Antibody Fv design against a Rieske (2Fe-2S) protein

A phenylalanine flanked by a histidine and a tryptophan marks this site on a Rieske (2Fe-2S) protein from Actinomycetota. It lies on a strand, in a patch of strands and loops that mixes aromatic rings with arginines. All structures and binding outcomes here are predictions from modeled interfaces, and none is measured.

Target sequence: MRVSIGSLDDVPADHCVAVADGAAVAVRVDDGVVAFPNRCLHVGGALAGGRVWDGGLTCPNHFWRYRLSDGSHLGGSGSLPSYPTEVTATGEVYVELPDPQRQLSMRERLLAHAREWERGGRG

Starting Fv: VH: EVQLVESGGGLVQPGGSLRLSCAASGFTLRHYPMHWVRQAPGKGLEWVAVVFPLYDYINYADSVKGRFTISADTSKNTAYLQMNSLRAEDTAVYYCSRGGYDPPWSLGYWGQGTLVTVSS VL: DIQMTQSPSSLSASVGDRVTITCRASQDIGNNLAWYQQKPGKAPKLLIYSADKLESGVPSRFSGSRSGTDFTLTISSLQPEDFATYYCQQFDYSRRTLTFGQGTKVEIK

Structure prediction before any mutation:
Amino acid sequence: MRVSIGSLDDVPADHCVAVADGAAVAVRVDDGVVAFPNRCLHVGGALAGGRVWDGGLTCPNHFWRYRLSDGSHLGGSGSLPSYPTEVTATGEVYVELPDPQRQLSMRERLLAHAREWERGGRG
Amino acid sequence: EVQLVESGGGLVQPGGSLRLSCAASGFTLRHYPMHWVRQAPGKGLEWVAVVFPLYDYINYADSVKGRFTISADTSKNTAYLQMNSLRAEDTAVYYCSRGGYDPPWSLGYWGQGTLVTVSS
Amino acid sequence: DIQMTQSPSSLSASVGDRVTITCRASQDIGNNLAWYQQKPGKAPKLLIYSADKLESGVPSRFSGSRSGTDFTLTISSLQPEDFATYYCQQFDYSRRTLTFGQGTKVEIK
Repeated sequence: MRVSIGSLDDVPADHCVAVADGAAVAVRVDDGVVAFPNRCLHVGGALAGGRVWDGGLTCPNHFWRYRLSDGSHLGGSGSLPSYPTEVTATGEVYVELPDPQRQLSMRERLLAHAREWERGGRG
Repeated sequence: EVQLVESGGGLVQPGGSLRLSCAASGFTLRHYPMHWVRQAPGKGLEWVAVVFPLYDYINYADSVKGRFTISADTSKNTAYLQMNSLRAEDTAVYYCSRGGYDPPWSLGYWGQGTLVTVSS
Repeated sequence: DIQMTQSPSSLSASVGDRVTITCRASQDIGNNLAWYQQKPGKAPKLLIYSADKLESGVPSRFSGSRSGTDFTLTISSLQPEDFATYYCQQFDYSRRTLTFGQGTKVEIK
């Protein structure tokens, strides 16, 4: 799903901001934008407002630090997935997020499975 | 090379005040959480307080809350612990320590410590 | 609040012995546990972080492990320079506070 997050000039370089109704965070790096899920790997706290310096994003909750270039956690394990971004010729920024319709909920998957079993069980 | 040098310890009467300093070199203090940890004579380690200037973040152990104030002056690359209403049980060696990002909240760098004695 | 129970409070062992020190957390703390060595008159030294990761420059005879809320520091073959007091330290992410265990004094003779 391609989502507009506004002008490149409005994306800060020294901290990340919430975009796409809080689904992601974005920060300006040179003439581009880096985007991640708005969720720290530690305990799932929001990354928005996290300070950015020396090529890293530091989570504001418990100070886990991630490399901007690949999302890797500097404390050893795991990485943030990066969302693809685009900056147009006019400076408009887009972020590619997972399609909500293609992300069938766990509940939806469980309900479909339960209905299948009900048909089989009556047999 | 990361170095931390504590100073300001000494003898003080109960109810008195003292300010400890932690001069940091080899890193930019603003970017790291800075801690005070104390150790009473013959006793174990007790965490006291943290300041993280990057987030204007401060926290204290319950035992010192309301009496101690931690701060940092990033222009001097120095952290401070202002200790007021001192009690005999505050007698300890006070260590300055730097937290990190690999991992957070593990204390990899320590100063030599400065002794605070609270006695009549 | 999270309570840490470190045991034993002291032990005596011979050079070459395998030494085991434990810390138990009152609730799940994940891998948020570190081990420190402190020699008399010196500042503590970080040995193990994240429950089982060896700090740079620390001899490989030191190791850490976790089973649920039980954490273990092991010295596989005790050396004379390992006479020290050892502390575990946890991070309570809810309160954003650090707590040290009571310490274990290791005496060599």

Binder residues carry H: for the heavy chain or L: for the light chain, and target residues have no prefix. Numbering runs sequentially along each chain.

In the starting model, that phenylalanine, F63, meets H:F52, H:Y55 and H:Y57 of CDR-H2 and H:Y101 and H:P104 of CDR-H3. To one side, the heavy chain reaches R51 and W53. To the other, L:F91, L:Y93 and L:R96 of CDR-L3 gather around H62. Each round mutates the reference, the best design so far, and is compared with it.

Round 1 evaluates H:F52L with H:Y55F, and the predicted effect on binding is favorable. The smaller leucine still reaches F63. H:F55 gives up the tyrosine's hydrogen bonds to the backbone of R51 and T58, but keeps its contacts with R51, T58, P60 and F63 and adds G50. H:L54 also picks up W53. The ring may matter more here than the hydroxyl, which is costly to strip of water, though neither mutation is tested alone. Both enter the reference.

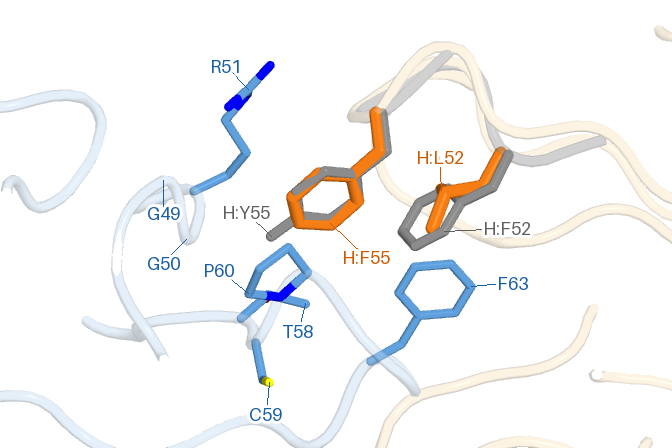
H:Y55F and H:F52L beside R51, T58, P60 and F63, with old side chains gray, new ones orange and target residues blue. Dashes in these pictures mark polar contacts in a single prediction; only those that persist from model to model count as bonds in the text.

After round 2's H:P103Q, H:P104N and L:R96T, the binder is predicted to hold the target far more loosely than the reference does. H:Q103 finds no lasting partner, and H:N104 trades the proline's contacts with F63 and W64 for a hydrogen bond to the G75 backbone. L:T96 loses the arginine's bond to the N61 backbone. The binder shifts, and both H:W105 and L:F91 let go of H62. Removing the prolines plausibly loosens CDR-H3.

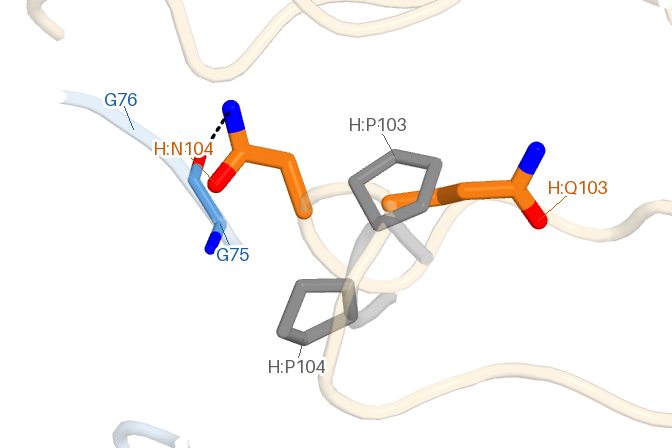
H:P104N and H:P103Q near G75 and G76, with the old binder laid onto the new pose.

In round 3, H:L52I, L:Y93K and L:R96Y together seem to diminish predicted affinity sharply. The model cannot place the variant reliably, so there are no new contacts to read. In the reference, L:Y93 lies against H42, V43 and H62, a surface that a flexible, charged lysine would probably cover poorly.

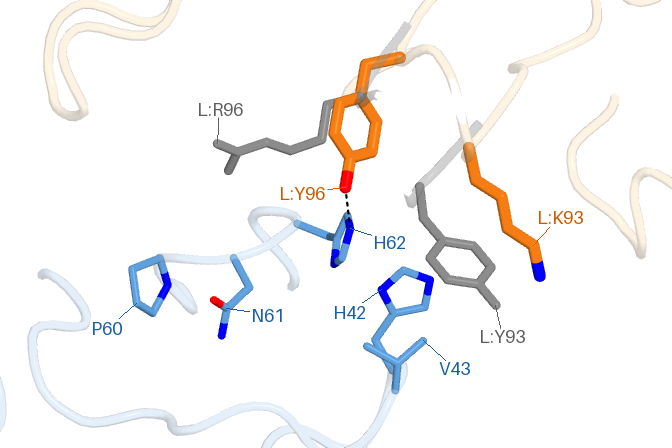
L:Y93K and L:R96Y with H42, V43, N61 and H62.

Judged against the reference, round 4's H:L52I, H:P103Y and L:F91T confer diminished predicted binding. Isoleucine still touches F63, and H:Y103 only grazes G75, as the proline does. L:T91, however, no longer reaches H62, and H:Y101 leaves T58 and F63 for the target's D54. The loss of aromatic contacts on both chains is a possible cause.

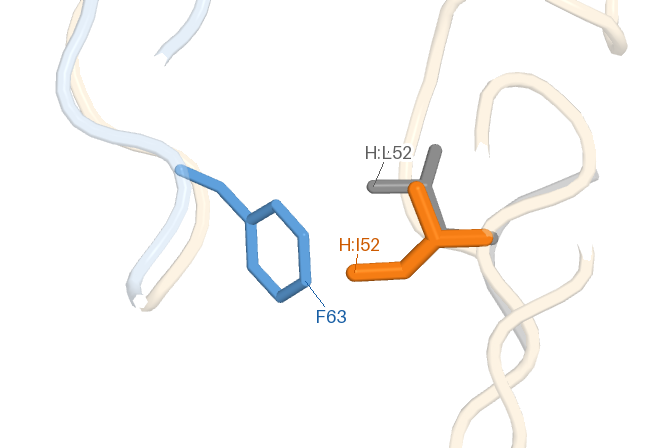
H:L52I next to F63.

Following H:F55H, H:Y57E and L:R96I in round 5, the modeled complex shows severely impaired binding. No dependable binding geometry emerges. Both heavy-chain mutations put more polar groups where rings had covered F63, and a carboxylate is likely a poor partner for that nonpolar side chain.

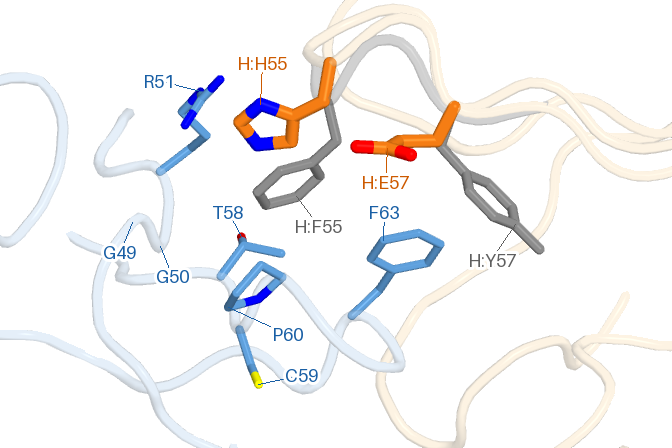
H:F55H and H:Y57E near T58, P60 and F63, with the variant laid onto the earlier design's pose.

Round 6 tests H:Y101L with L:Y93R, and the computed call is strongly unfavorable. H:L101 keeps W53 but loses T58, F63 and R65. L:R93 retains the backbone hydrogen bond to H62 without the tyrosine's broad contact across H42, V43 and H62. The Fv settles differently, pulling H:W105 off H62 and F63 and bringing H:R30 near the like-charged R51. This round cannot apportion the loss between the mutations.

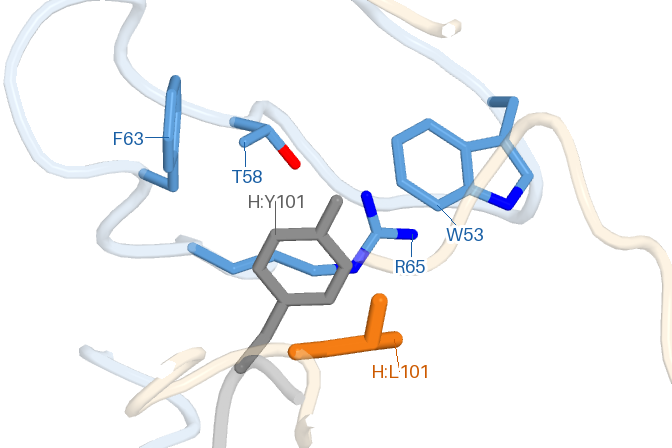
H:Y101L with W53, T58, F63 and R65.

With round 7's H:F55Y and H:P103L, the binder is expected to hold on more loosely than the reference. The restored hydroxyl bonds to the R51 and T58 backbone again, and H:L103 rests against G75. Yet H:Y101 slips off T58 and F63, and H:R30 approaches R51. As in round 1, the design with tyrosine at H:55 comes second, although another mutation again accompanies it.

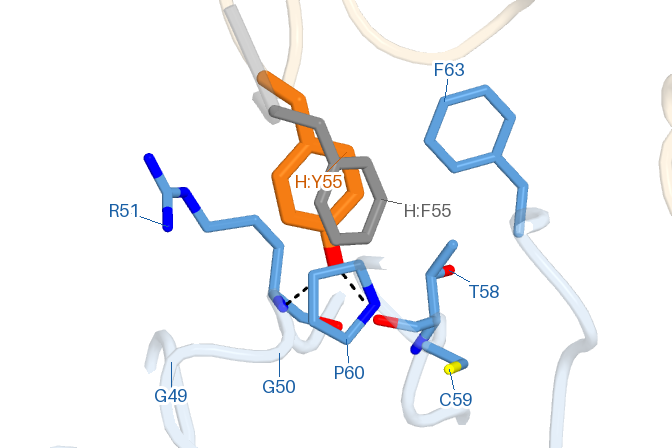
H:F55Y among G50, R51, T58, P60 and F63.

Round 8's H:L52I, H:F55S and H:Y57S appear to cut predicted affinity steeply. The model finds no convincing placement. All these positions touch F63 in the reference, and serines are probably too small and polar to replace the rings.

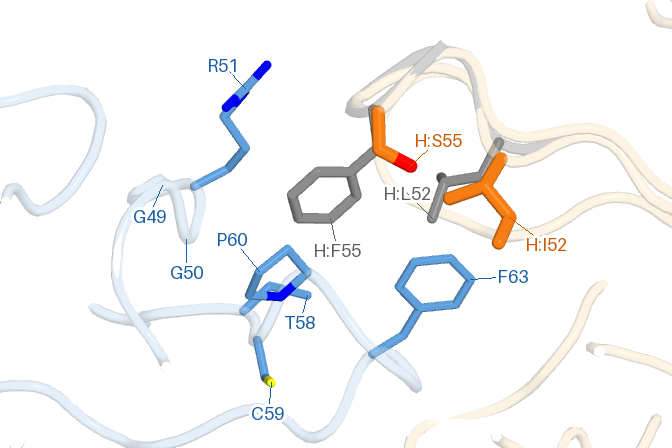
H:F55S and H:L52I near T58, P60 and F63, with the variant laid onto the earlier design's pose.

Against the reference, round 9's H:P33L, L:R95S and L:R96N confer improved predicted binding. In CDR-H1, leucine reaches F63 where proline had no stable contact. L:95 stays clear of the target either way, while L:N96 merely brushes N61 and H62, giving up the arginine's backbone hydrogen bond. Added nonpolar cover on F63 could explain the gain, as could less positive charge near an arginine-bearing site. All three mutations carry forward.

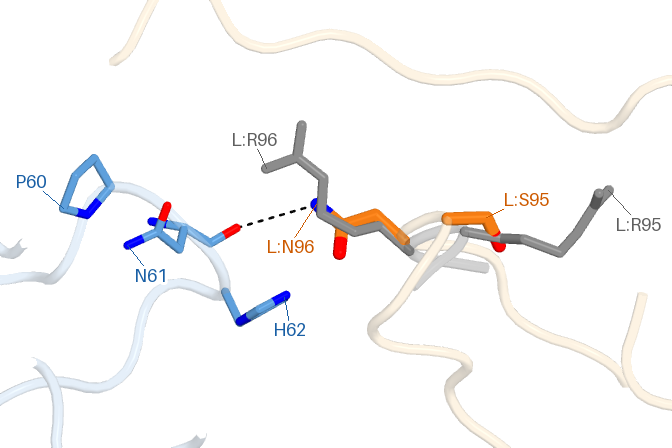
L:R96N and L:R95S beside P60, N61 and H62.

Following H:F55L and L:N96R in round 10, the complex shows impaired binding in the model. H:L55 keeps R51, P60 and F63 but loses G50 and T58, and H:R30 again nears R51. L:R96 recovers its bond to the N61 backbone and its contact with H62, without rescuing the design. The flat phenyl ring seems to span this patch better than leucine does.

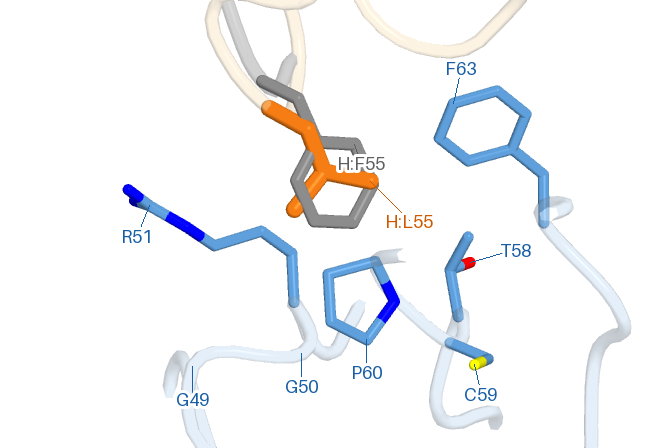
H:F55L among G50, R51, T58, P60 and F63.

Round 11 evaluates H:G100S with H:Y101L, and the prediction is favorable. Neither glycine nor serine at H:100 holds a target contact. H:L101 keeps W53 and R65 while releasing T58 and F63. Next to it, H:D102 gains a salt bridge to R65, and H:P103 settles against G75. The loop may be seating better, perhaps with serine restricting its backbone. H:Y101L also appears in round 6, so its effect seems to depend on the surrounding residues. Both mutations join the reference.

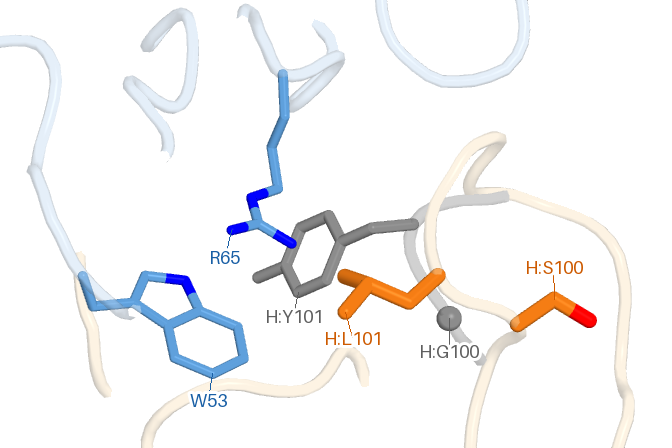
H:Y101L and H:G100S near W53 and R65, with the old binder laid onto the new pose.

After H:L33Y and H:Y57W in round 12, the predicted hold on the target is much looser than the reference's. The variant cannot be positioned with confidence. Both mutations enlarge side chains that already touch F63, so crowding is a reasonable guess.

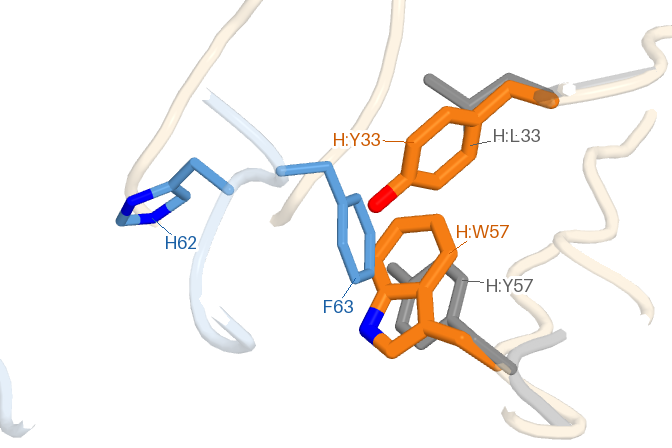
H:L33Y and H:Y57W near H62 and F63, with the variant laid onto the earlier design's pose.

Round 13's H:L54F and H:Y57E seem to lower computed affinity greatly. Again the model offers no trustworthy complex. In the reference, H:L54 lies against R51 and hydrogen-bonds to it through the backbone, and a bulkier ring might disturb that fit. As in round 5, glutamate would also put a charge beside F63.

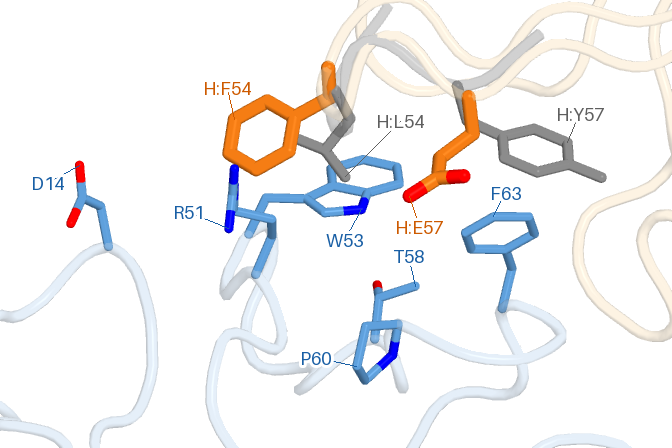
H:L54F and H:Y57E near R51, W53 and F63, with the variant laid onto the earlier design's pose.

Relative to the reference, round 14's L:F91D and L:Y93E confer weaker predicted binding. L:D91 loses H62. L:E93 hydrogen-bonds to H42 and keeps the backbone bond to H62, but no longer covers V43 or H62, and H:L54 loses its backbone bond to R51. The new polar contact apparently does not repay the loss of the rings.

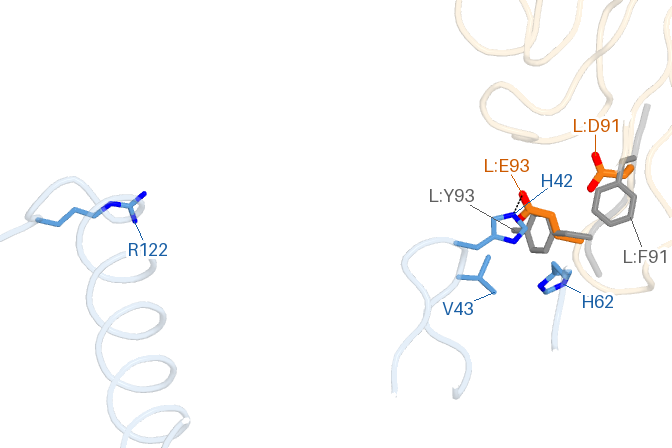
L:Y93E and L:F91D with H42, V43, H62 and R122.

Following H:H31Y and H:L101T in round 15, the complex shows essentially unchanged predicted binding. Tyrosine meets W53 as histidine did, and threonine keeps W53 while losing R65. The W53 edge looks tolerant, unless the two effects cancel. The reference stays as it is.

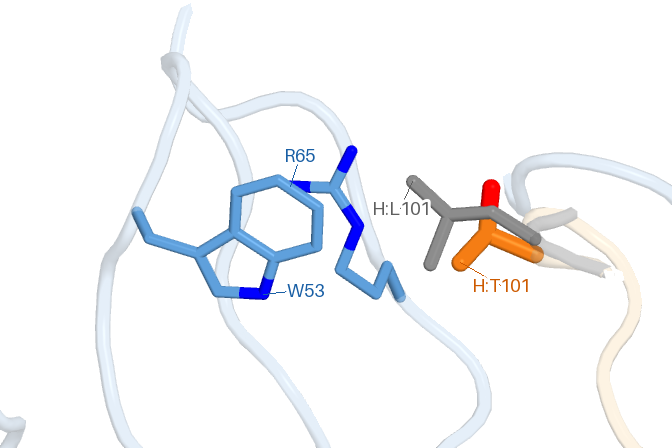
H:L101T beside W53 and R65.

Round 16 tests H:D102E, H:P103Y and H:P104H, and the predicted effect is strongly unfavorable. Glutamate keeps the charge and the L74 contact but loses the R65 salt bridge. H:Y103 and H:H104 both give up the prolines' contacts with W64. New hydrogen bonds from H:E102 and L:S50 to the G75 backbone do not compensate, which suggests that the loop's shape matters more.

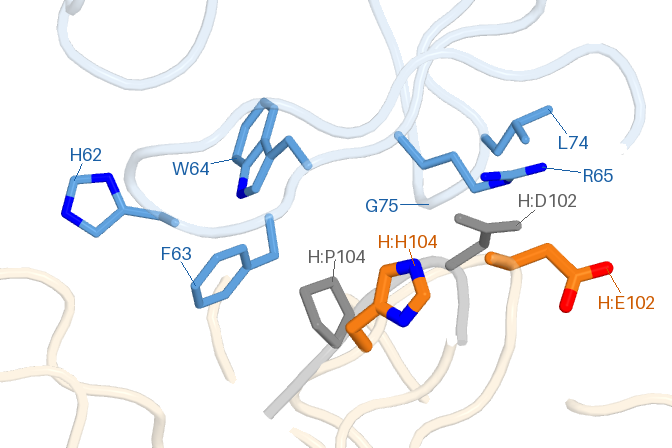
H:D102E and H:P104H with W64, R65, L74 and G75.

The best design is the one from round 11, with a confidently modeled interface and far better predicted binding than the start. It carries H:P33L, H:F52L, H:Y55F, H:G100S, H:Y101L, L:R95S and L:R96N.

Final Fv: VH: EVQLVESGGGLVQPGGSLRLSCAASGFTLRHYLMHWVRQAPGKGLEWVAVVLPLFDYINYADSVKGRFTISADTSKNTAYLQMNSLRAEDTAVYYCSRGSLDPPWSLGYWGQGTLVTVSS VL: DIQMTQSPSSLSASVGDRVTITCRASQDIGNNLAWYQQKPGKAPKLLIYSADKLESGVPSRFSGSRSGTDFTLTISSLQPEDFATYYCQQFDYSSNTLTFGQGTKVEIK

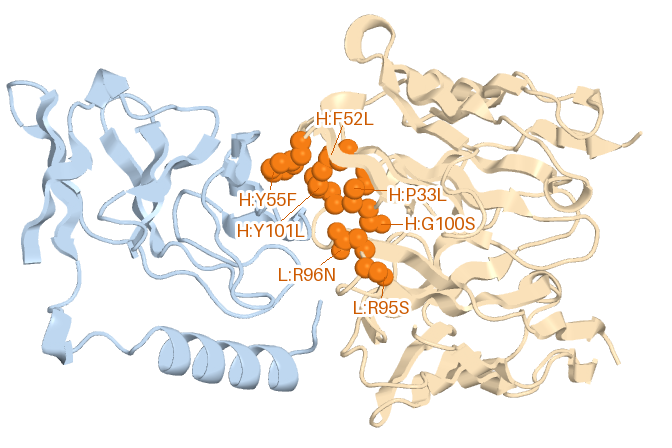
The final complex, with the target pale blue, the binder pale orange and side chains that differ from the start as orange spheres.

The predictions favor a close, largely nonpolar surround for F63: leucines at H:33 and H:52, phenylalanine at H:55, tyrosine at H:57 and tryptophan at H:105. Toward R51, they favor keeping H:L54 and its backbone hydrogen bond. In CDR-H3, they favor aspartate at H:102 facing R65, and prolines at H:103 and H:104 against W64. Around H62, they favor aromatic rings at L:91 and L:93, while L:95 and L:96 can do without arginine. H:31 and H:101, beside W53, appear more forgiving.

The modeled results argue against charged, small polar or bulkier replacements around F63, against removing the CDR-H3 prolines, and against trading nonpolar contact for hydrogen bonds. Every round changes several residues at once, so these preferences are firmer for the combinations than for any single position.